# Nanobody edits against a Streptomyces signal peptidase

The target is an S26 family signal peptidase from Streptomyces.

Target sequence: MVENRRRRFAFEVLEVTGPSMVPTLLHGDRLVVRYGASVRRGAVVVLRHPFQQDLLVVKRAVERRPGGSWWVLGDNPYNETGDSTVYGAVPDELVLATAVLRFRPAAPDQRSLRARLSWAVSALRPLWADPSASRRLRAR

Starting nanobody, numbered sequentially along the chain: EVKLVESGGGLVQPGGSLRLSCAASGSTFSKMAAGWYRQTPGKQRDLVADIGSGGIPDYGDSVKGRFTISRDNTKNTVYLQMNSLKPEDTAVYYCYGANSRGNRYWGQGTQVTVSS

Backbone model:
């Protein structure tokens, strides 16, 4: 077993692709993730896909399961693939990191003062654990 | 709405086997996770097993190696093969389904009794 340099920083920046976390995360957002942190209910997590372990996905950890696993769902209720309803609860060893901050890059042609101010207000957002998200996902 | 109907419960001796079935109505069941919980009087429901629409099973610690969950999406049915049954497996077994919106659907339960 080779020990990584994770103790020095334990943080990484990843790019979001796809719609499964809309509206929380949009395609093109940058995530600051922290490795080695304990996962709380409602946290946004980065995990290895259980069927394709070279693939990293971002989901919300909505329910703790016995035996050290998490039931994960995307925040987008209209995206039905790539969550625990397909691959089951995700073992802790596949849940790699928690997302702590989202950065949304500025539009390429951002010339008006209004557009610059709007971007500056919204570009960085913390991603705290949101236990109420699981209730919203279960509401009818 | 999804309706779930369990069958296959009954009385069995320790060391015996039993197979539970759960038939679902509704076209959305094939996209749902499905599985089984069990409950003894005075206690909360415990996870026995579940299986995602992708076919990967998960088991509670007390049943690993003895129980096998499977599904047949062409028949909208989930099965639980229970082997090496013990008196502590005595409970009402509930079928459930869960969707990506977080909704859960439950059957009415089937009694399994393991006794000499």
């Amino acid at each position: 077993m080779v020990e990584n340099r994770r103790r020095r920083f334990a943080f990484e920046v990843l790019e979001v692709t796809g719609p499964s976390m809309v509206p929380t995360l949009l395609h093109g957002d940058r995530l600051v993730v922290r490795y080695g942190a304990s996962v709380r209910r409602g946290a946004v997590v980065v995990l290895r896909h259980p069927f394709q372990q070279d693939l990293l996905v971002v989901k919300r950890a909505v329910e703790r399961r016995p035996g050290g696993s998490w039931w994960v769902l995307g925040d987008n209720p209209y995206n039905e693939t790539g969550d625990s309803t397909v691959y089951g609860a995700v073992p802790d060893e596949l849940v790699l990191a928690t997302a702590v901050l989202r950065f949304r890059p500025a539009a390429p042609d951002q010339r008006s003062l209004r557009a610059r101010l709007s971007w500056a207000v919204s570009a960085l957002r913390p991603l705290w654990a949101d236990p109420s998200a699981s209730r919203r996902l279960r509401a009818r | 709405e999804v309706k779930l109907v369990e069958s296959g419960g009954g009385l069995v001796q320790p060391g015996g086997s039993l197979r539970l079935s759960c038939a679902a109505s509704g076209s959305t069941f094939s996209k749902m996770a499905a599985g089984w919980y069990r409950q003894t009087p005075g206690k909360q429901r415990d996870l026995v097993a579940d299986i995602g629409s992708g076919g990967i099973p998960d088991y509670g610690d007390s049943v690993k190696g003895r129980f096998t969950i499977s599904r047949d999406n062409t028949k909208n049915t989930v099965y639980l093969q229970m082997n090496s049954l013990k008196p502590e497996d005595t409970a009402v077994y509930y079928c459930y389904g869960a969707n990506s919106r977080g909704n859960r659907y439950w059957g009415q339960g089937t009694q399994v009794t393991v006794s000499s």

All structures are computed, and every statement about binding is a prediction based on a modelled interface score, not a measurement.

## Ser100→Leu and Arg101→Pro

The predicted effect of these CDR3 edits is negative relative to the template, meaning the best design so far, here the starting nanobody. Ser100 hydrogen-bonds to target Asp83 and Thr85, while Arg101 only grazes the target. Leucine lacks the hydroxyl and proline restricts the backbone, but the mutant has no reliable pose to show which matters.

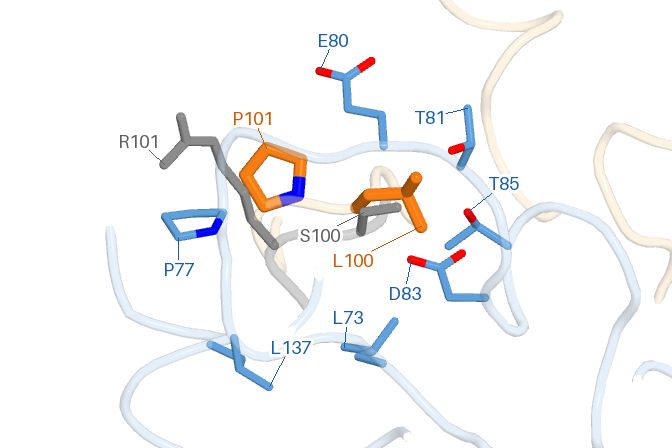
Ser100→Leu and Arg101→Pro laid onto the earlier pose near target Pro77, Asp83 and Thr85, with old side chains gray, new ones orange and target residues blue. Here and below, any dashes link polar atoms that lie close in one sampled model; only those that persist from model to model count as bonds in the text.

## Ala98→Tyr

With Ala98→Tyr in CDR3, the mutant is inferior by the score. Alanine lightly contacts target Thr85. The much larger tyrosine may be hard to accommodate in this template, though its placement is uncertain.

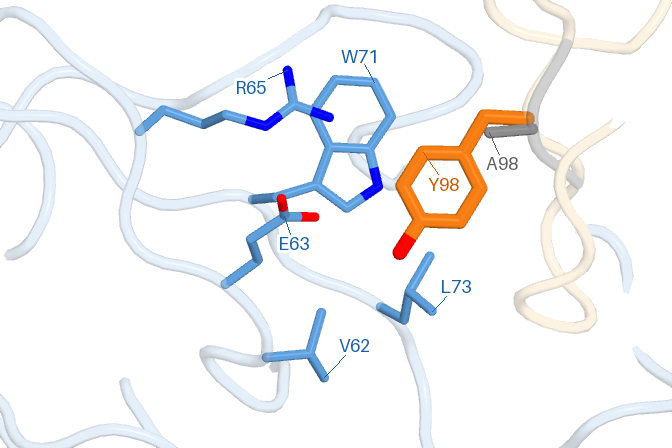
Ala98→Tyr with target Glu63, Arg65 and Trp71.

## Ser53→His and Ser100→Thr

This pair has a negative predicted effect. Ser53 in CDR2 hydrogen-bonds to the backbone of target Thr85 through both its own backbone and its hydroxyl. Histidine adds bulk there, and Thr100 adds a methyl beside another bonding hydroxyl. Either could explain why no dependable complex emerges.

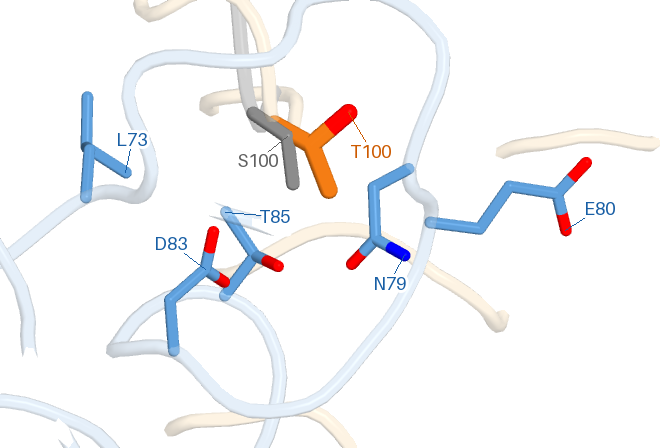
Ser100→Thr with target Asp83 and Thr85.

## Ser53→Arg and Gly54→Asp

The score places this CDR2 mutant below the template. Ser53 and Gly54 pair their backbones with target Thr85 and Val86. Charged side chains may suit this largely nonpolar patch poorly, but the pose is too uncertain to tell.

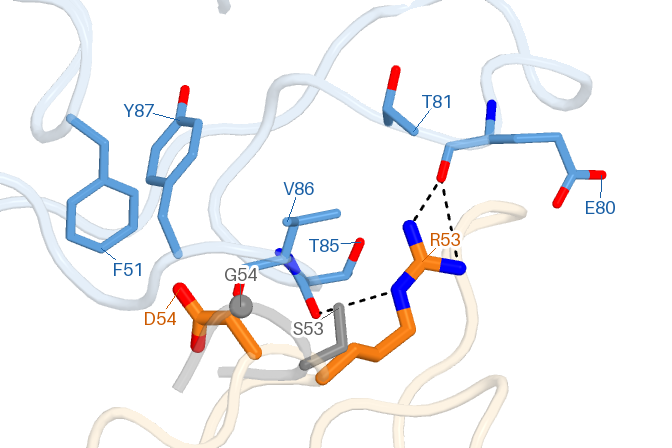
Ser53→Arg and Gly54→Asp with target Phe51, Thr85 and Val86.

## Gly52→Arg and Tyr105→Trp

Together these edits are inferior by the score, and the mutant docks unreliably. Gly52 in CDR2 brushes target Thr85 and Val86, where arginine may lack room. Tyr105 in CDR3 rests against target Arg140 and hydrogen-bonds to it, and tryptophan changes both its shape and its polar group.

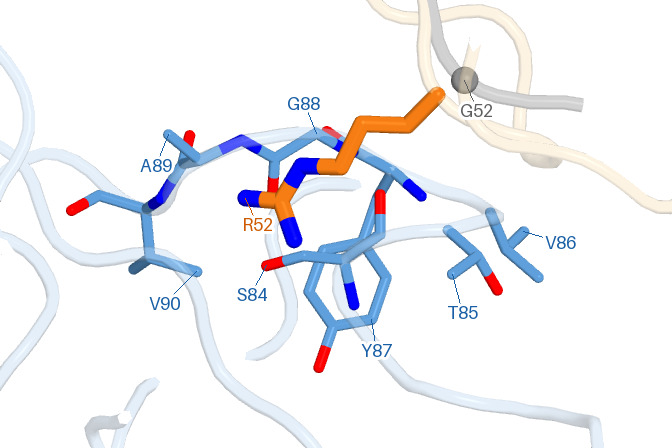
Gly52→Arg laid onto the earlier pose beside target Thr85, Val86 and Tyr87.

## Met32→Ile and Gly52→Ser

Here the predicted effect is positive, and the mutant becomes the template. Ser52 lies against target Val86 and hydrogen-bonds to its backbone, a job suited to a small polar side chain. In CDR1, Met32 grazed target Thr85, and Ile32 makes no lasting contact.

Elsewhere, binder Tyr37 gains a hydrogen bond to target Glu63, and binder Leu47 and Ile56 meet target Arg65 and Tyr87, respectively. Binder Ser100 loses its hydrogen bonds, and Ala33 its packing with target Thr85. Neither edit is tested alone, so the credit is shared.

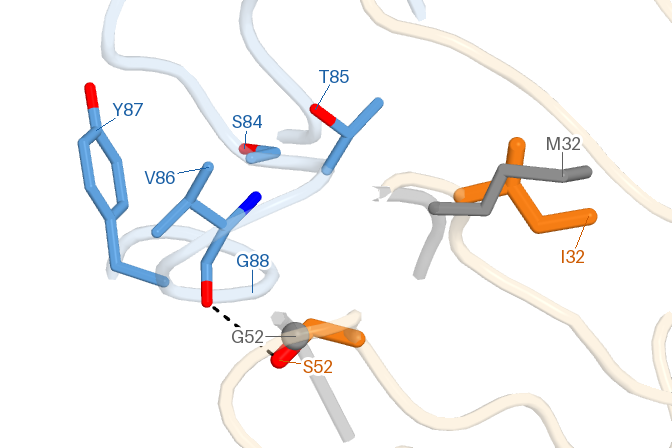
Gly52→Ser and Met32→Ile with target Thr85, Val86 and Tyr87.

## Ser52→Ala and Asp58→Thr

These CDR2 edits have a strongly negative predicted effect. They remove the hydroxyl that bonds to target Val86 and the carboxylate that forms a salt bridge with target Arg65. Either loss could account for the unsettled pose.

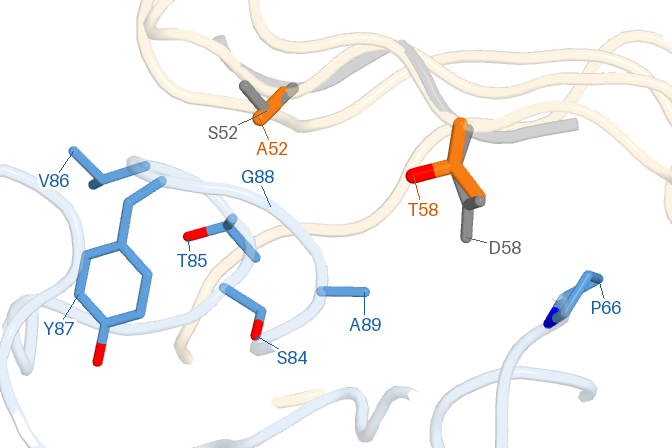
Ser52→Ala and Asp58→Thr with target Pro66, Val86 and Tyr87.

## Ser52→Ile and Asn99→Asp

By the score, this mutant is far inferior, and it has no trustworthy pose. Isoleucine puts a branched hydrocarbon where serine bonded to the backbone of target Val86. Asp99 adds charge at a CDR3 position that only skims target Thr85.

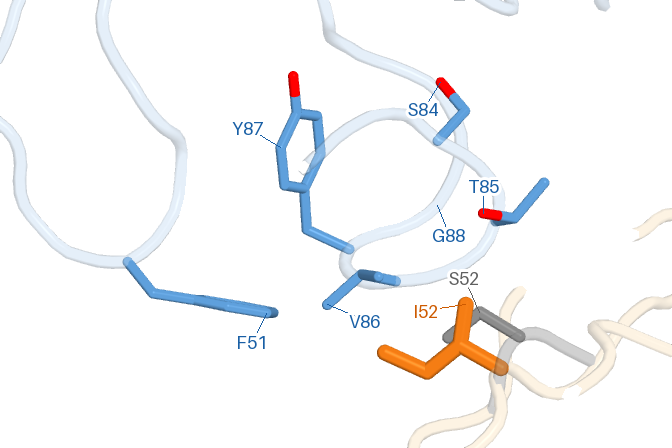
Ser52→Ile with target Thr85, Val86 and Tyr87.

## Ser53→Gly and Tyr59→His

The predicted effect of this CDR2 pair is strongly negative. Glycine drops the hydroxyl bonded to target Thr85 and may loosen the loop, while His59 replaces a ring in slight contact with target Pro66. With no convincing complex, the cause stays open.

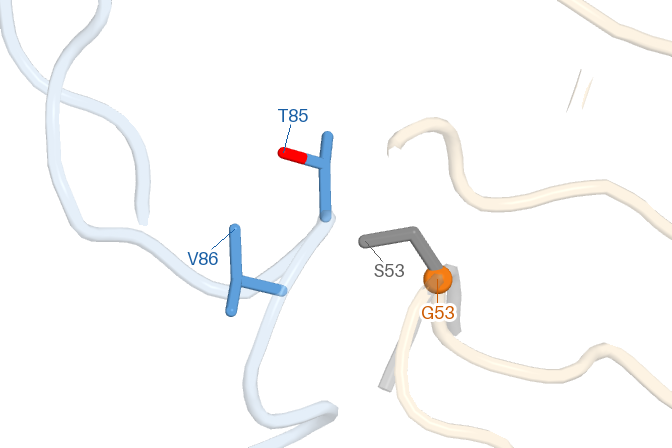
Ser53→Gly laid onto the earlier pose beside target Thr85 and Val86.

## Ile56→Val

Trimming this CDR2 side chain gives a mutant superior by the score, which takes over as the template. Valine keeps isoleucine's nonpolar contacts with target Phe51 and Tyr87, while binder Leu47 loses contact with target Arg65. The contacts do not explain the gain.

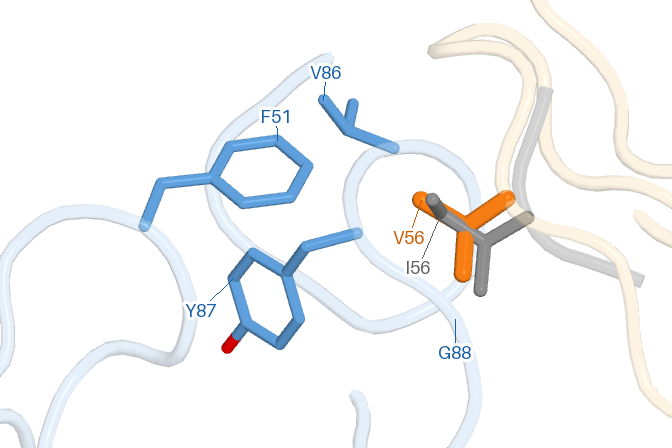
Ile56→Val with target Phe51 and Tyr87.

## Ser53→Ala and Gly54→Leu

The predicted effect is about neutral, so the template stays. Both positions keep their backbone hydrogen bonds. Ala53 gives up the hydroxyl's bond to target Thr85, while Leu54 adds hydrophobic contact with target Phe51 and Val86, and the two changes may cancel. Binder Ser100 also settles against target Glu80.

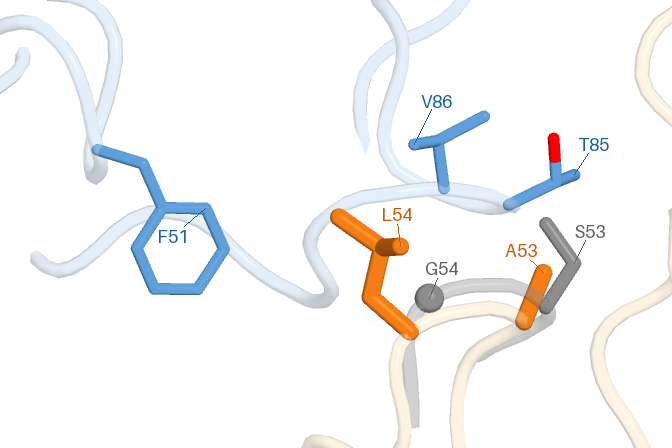
Gly54→Leu and Ser53→Ala with target Phe51, Thr85 and Val86.

## Ser53→Ala and Ala98→Tyr

This combination is far inferior by the score. Ala53 again keeps only its backbone bond to target Thr85. Tyr98 leans on target Trp71 instead of grazing Thr85, so a new aromatic contact is evidently no guarantee of improvement.

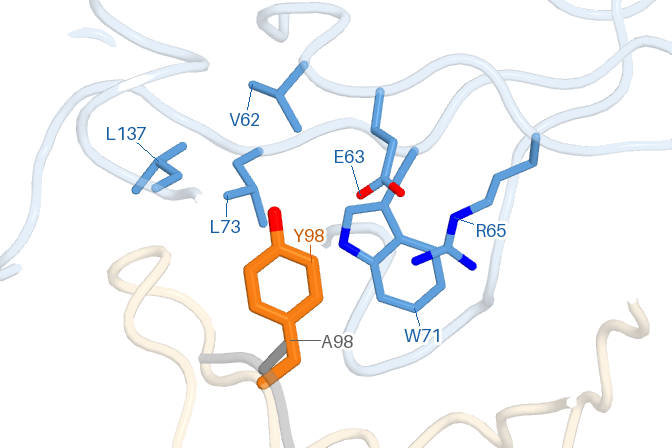
Ala98→Tyr with target Arg65, Trp71 and Leu73.

## Ser53→Ala

Alone, Ser53→Ala has a negative predicted effect, probably through the lost hydroxyl bond to target Thr85. By comparison with the two preceding mutants, Leu54 appears to repay that cost on this template, and Tyr98 to deepen it.

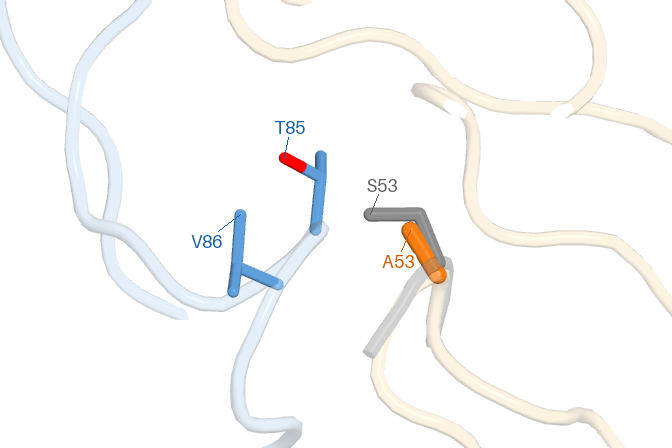
Ser53→Ala with target Thr85 and Val86.

## Asp50→Gln and Ser100→Gly

The score puts this mutant far below the template, and its pose is unresolved. Neutral glutamine cannot maintain the salt bridge from Asp50 in CDR2 to target Arg65. Ser100 by now touches the target only lightly, although glycine could also make CDR3 more flexible.

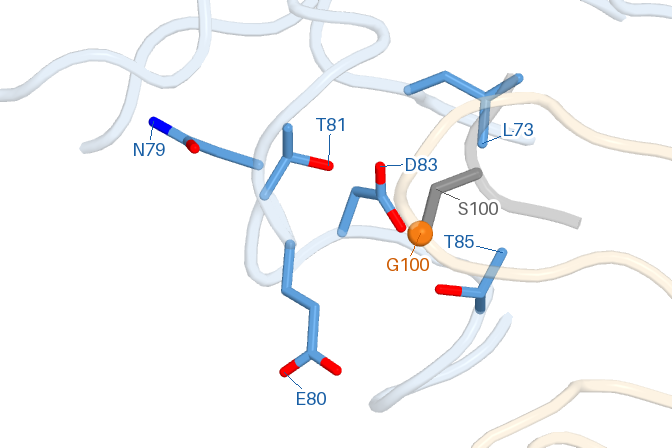
Ser100→Gly with target Glu80, Asp83 and Thr85.

## Ile32→Phe and Ala98→Tyr

The predicted effect of these aromatic edits is positive, and both enter the template. Phe32 reaches target Thr85, which isoleucine did not steadily touch. Tyr98 also presses against Thr85 and hydrogen-bonds to target Trp71.

Binder Ala33 gains a backbone hydrogen bond with target Thr85, and binder Tyr37 and Leu47 engage target Arg65, while binder Arg101 leaves target Pro77. Since Tyr98 fared poorly before, its value seems to depend on its neighbours, perhaps Phe32.

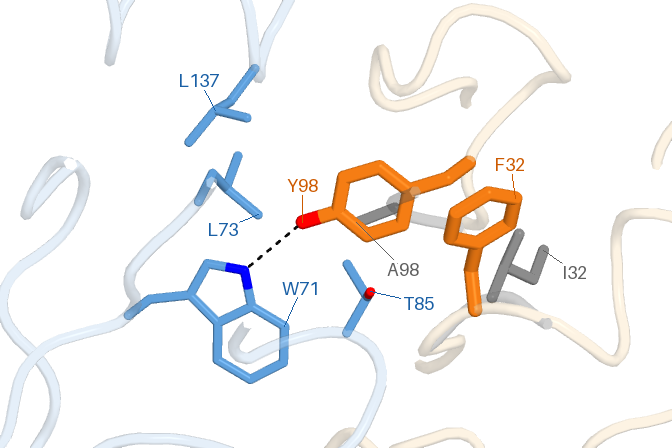
Ala98→Tyr and Ile32→Phe, with the old binder laid onto the new pose beside target Trp71 and Thr85.

## Ser53→Lys and Tyr105→Asp

This mutant is far inferior by the score. Ser53, now held only by its backbone bond to target Thr85, gives way to a lysine that bonds to and lies against target Val86. Binder position 105 has no stable contact before or after.

The pose moves. Binder Phe32 and Tyr98 find new packing, but binder Ala33, Tyr37 and Ser52 lose their contacts with target Trp71, Glu63 and Val86, respectively. The long lysine may push the backbone pairing out of register.

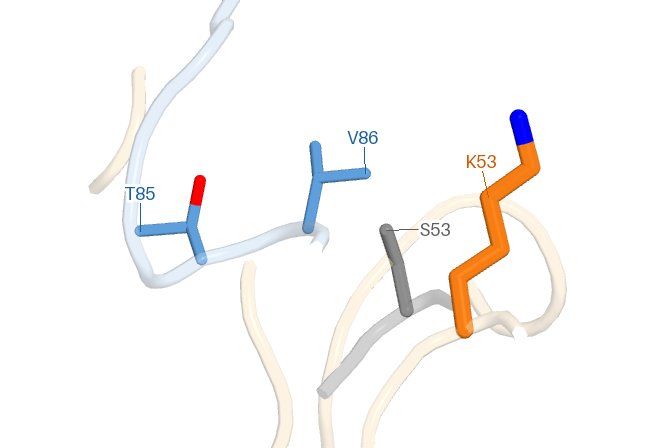
Ser53→Lys with target Thr85 and Val86.

## Ser53→Ala and Gly54→Leu

On this template, the pair has a positive predicted effect and is kept. The backbone bonds persist, and Leu54 now reaches target Tyr87 as well as Phe51 and Val86, though binder Ser52 no longer packs against Val86. The Ser53 hydroxyl had already lost its bond, so alanine plausibly costs less than before.

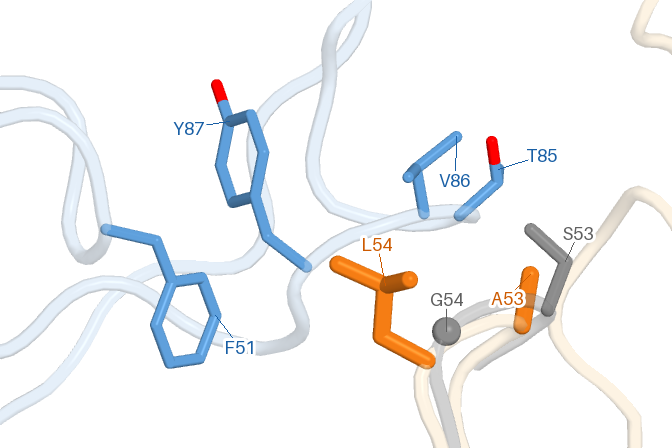
Gly54→Leu and Ser53→Ala with target Phe51, Thr85, Val86 and Tyr87.

## The resulting design

The last mutant is the best overall, carrying Met32→Phe, Gly52→Ser, Ser53→Ala, Gly54→Leu, Ile56→Val and Ala98→Tyr. It is far superior to the start by the score, and its predicted interface is moderately confident.

Final sequence: EVKLVESGGGLVQPGGSLRLSCAASGSTFSKFAAGWYRQTPGKQRDLVADISALGVPDYGDSVKGRFTISRDNTKNTVYLQMNSLKPEDTAVYYCYGYNSRGNRYWGQGTQVTVSS

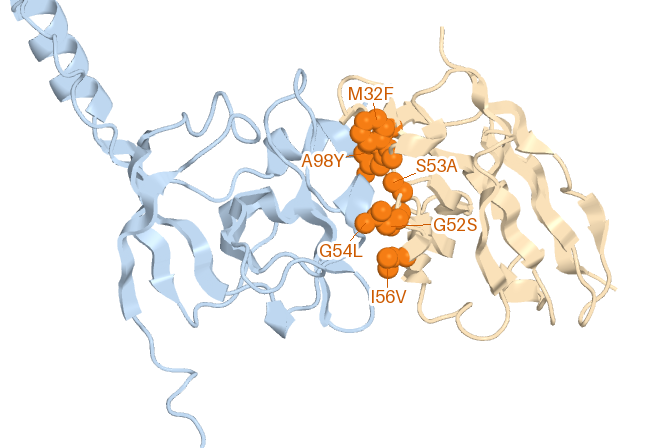
The whole final complex, with the target pale blue, the binder pale orange and side chains that differ from the start as orange spheres.

## What the predictions favor

The predictions favor a binder that grips the helical target residues Thr85, Val86 and Tyr87. Binder positions 33, 53 and 54 supply backbone hydrogen bonds, supported by a small hydroxyl side chain at 52 and serine or, alongside Leu54, alanine at 53. Nonpolar Leu54 and Val56 cover target Phe51, and Phe32 with Tyr98 flanks target Thr85, with the tyrosine bonding to target Trp71.

On the neighbouring target strand, Arg65 pairs with binder Asp50 and Asp58, Glu63 pairs with binder Arg104, and binder Tyr37 hydrogen-bonds to both.

The predictions disfavor bulky side chains at binder positions 52 and 53, and the loss of either aspartate, although these edits only appear in pairs. Tyr98 without Phe32, and Ala53 without Leu54, are also best avoided.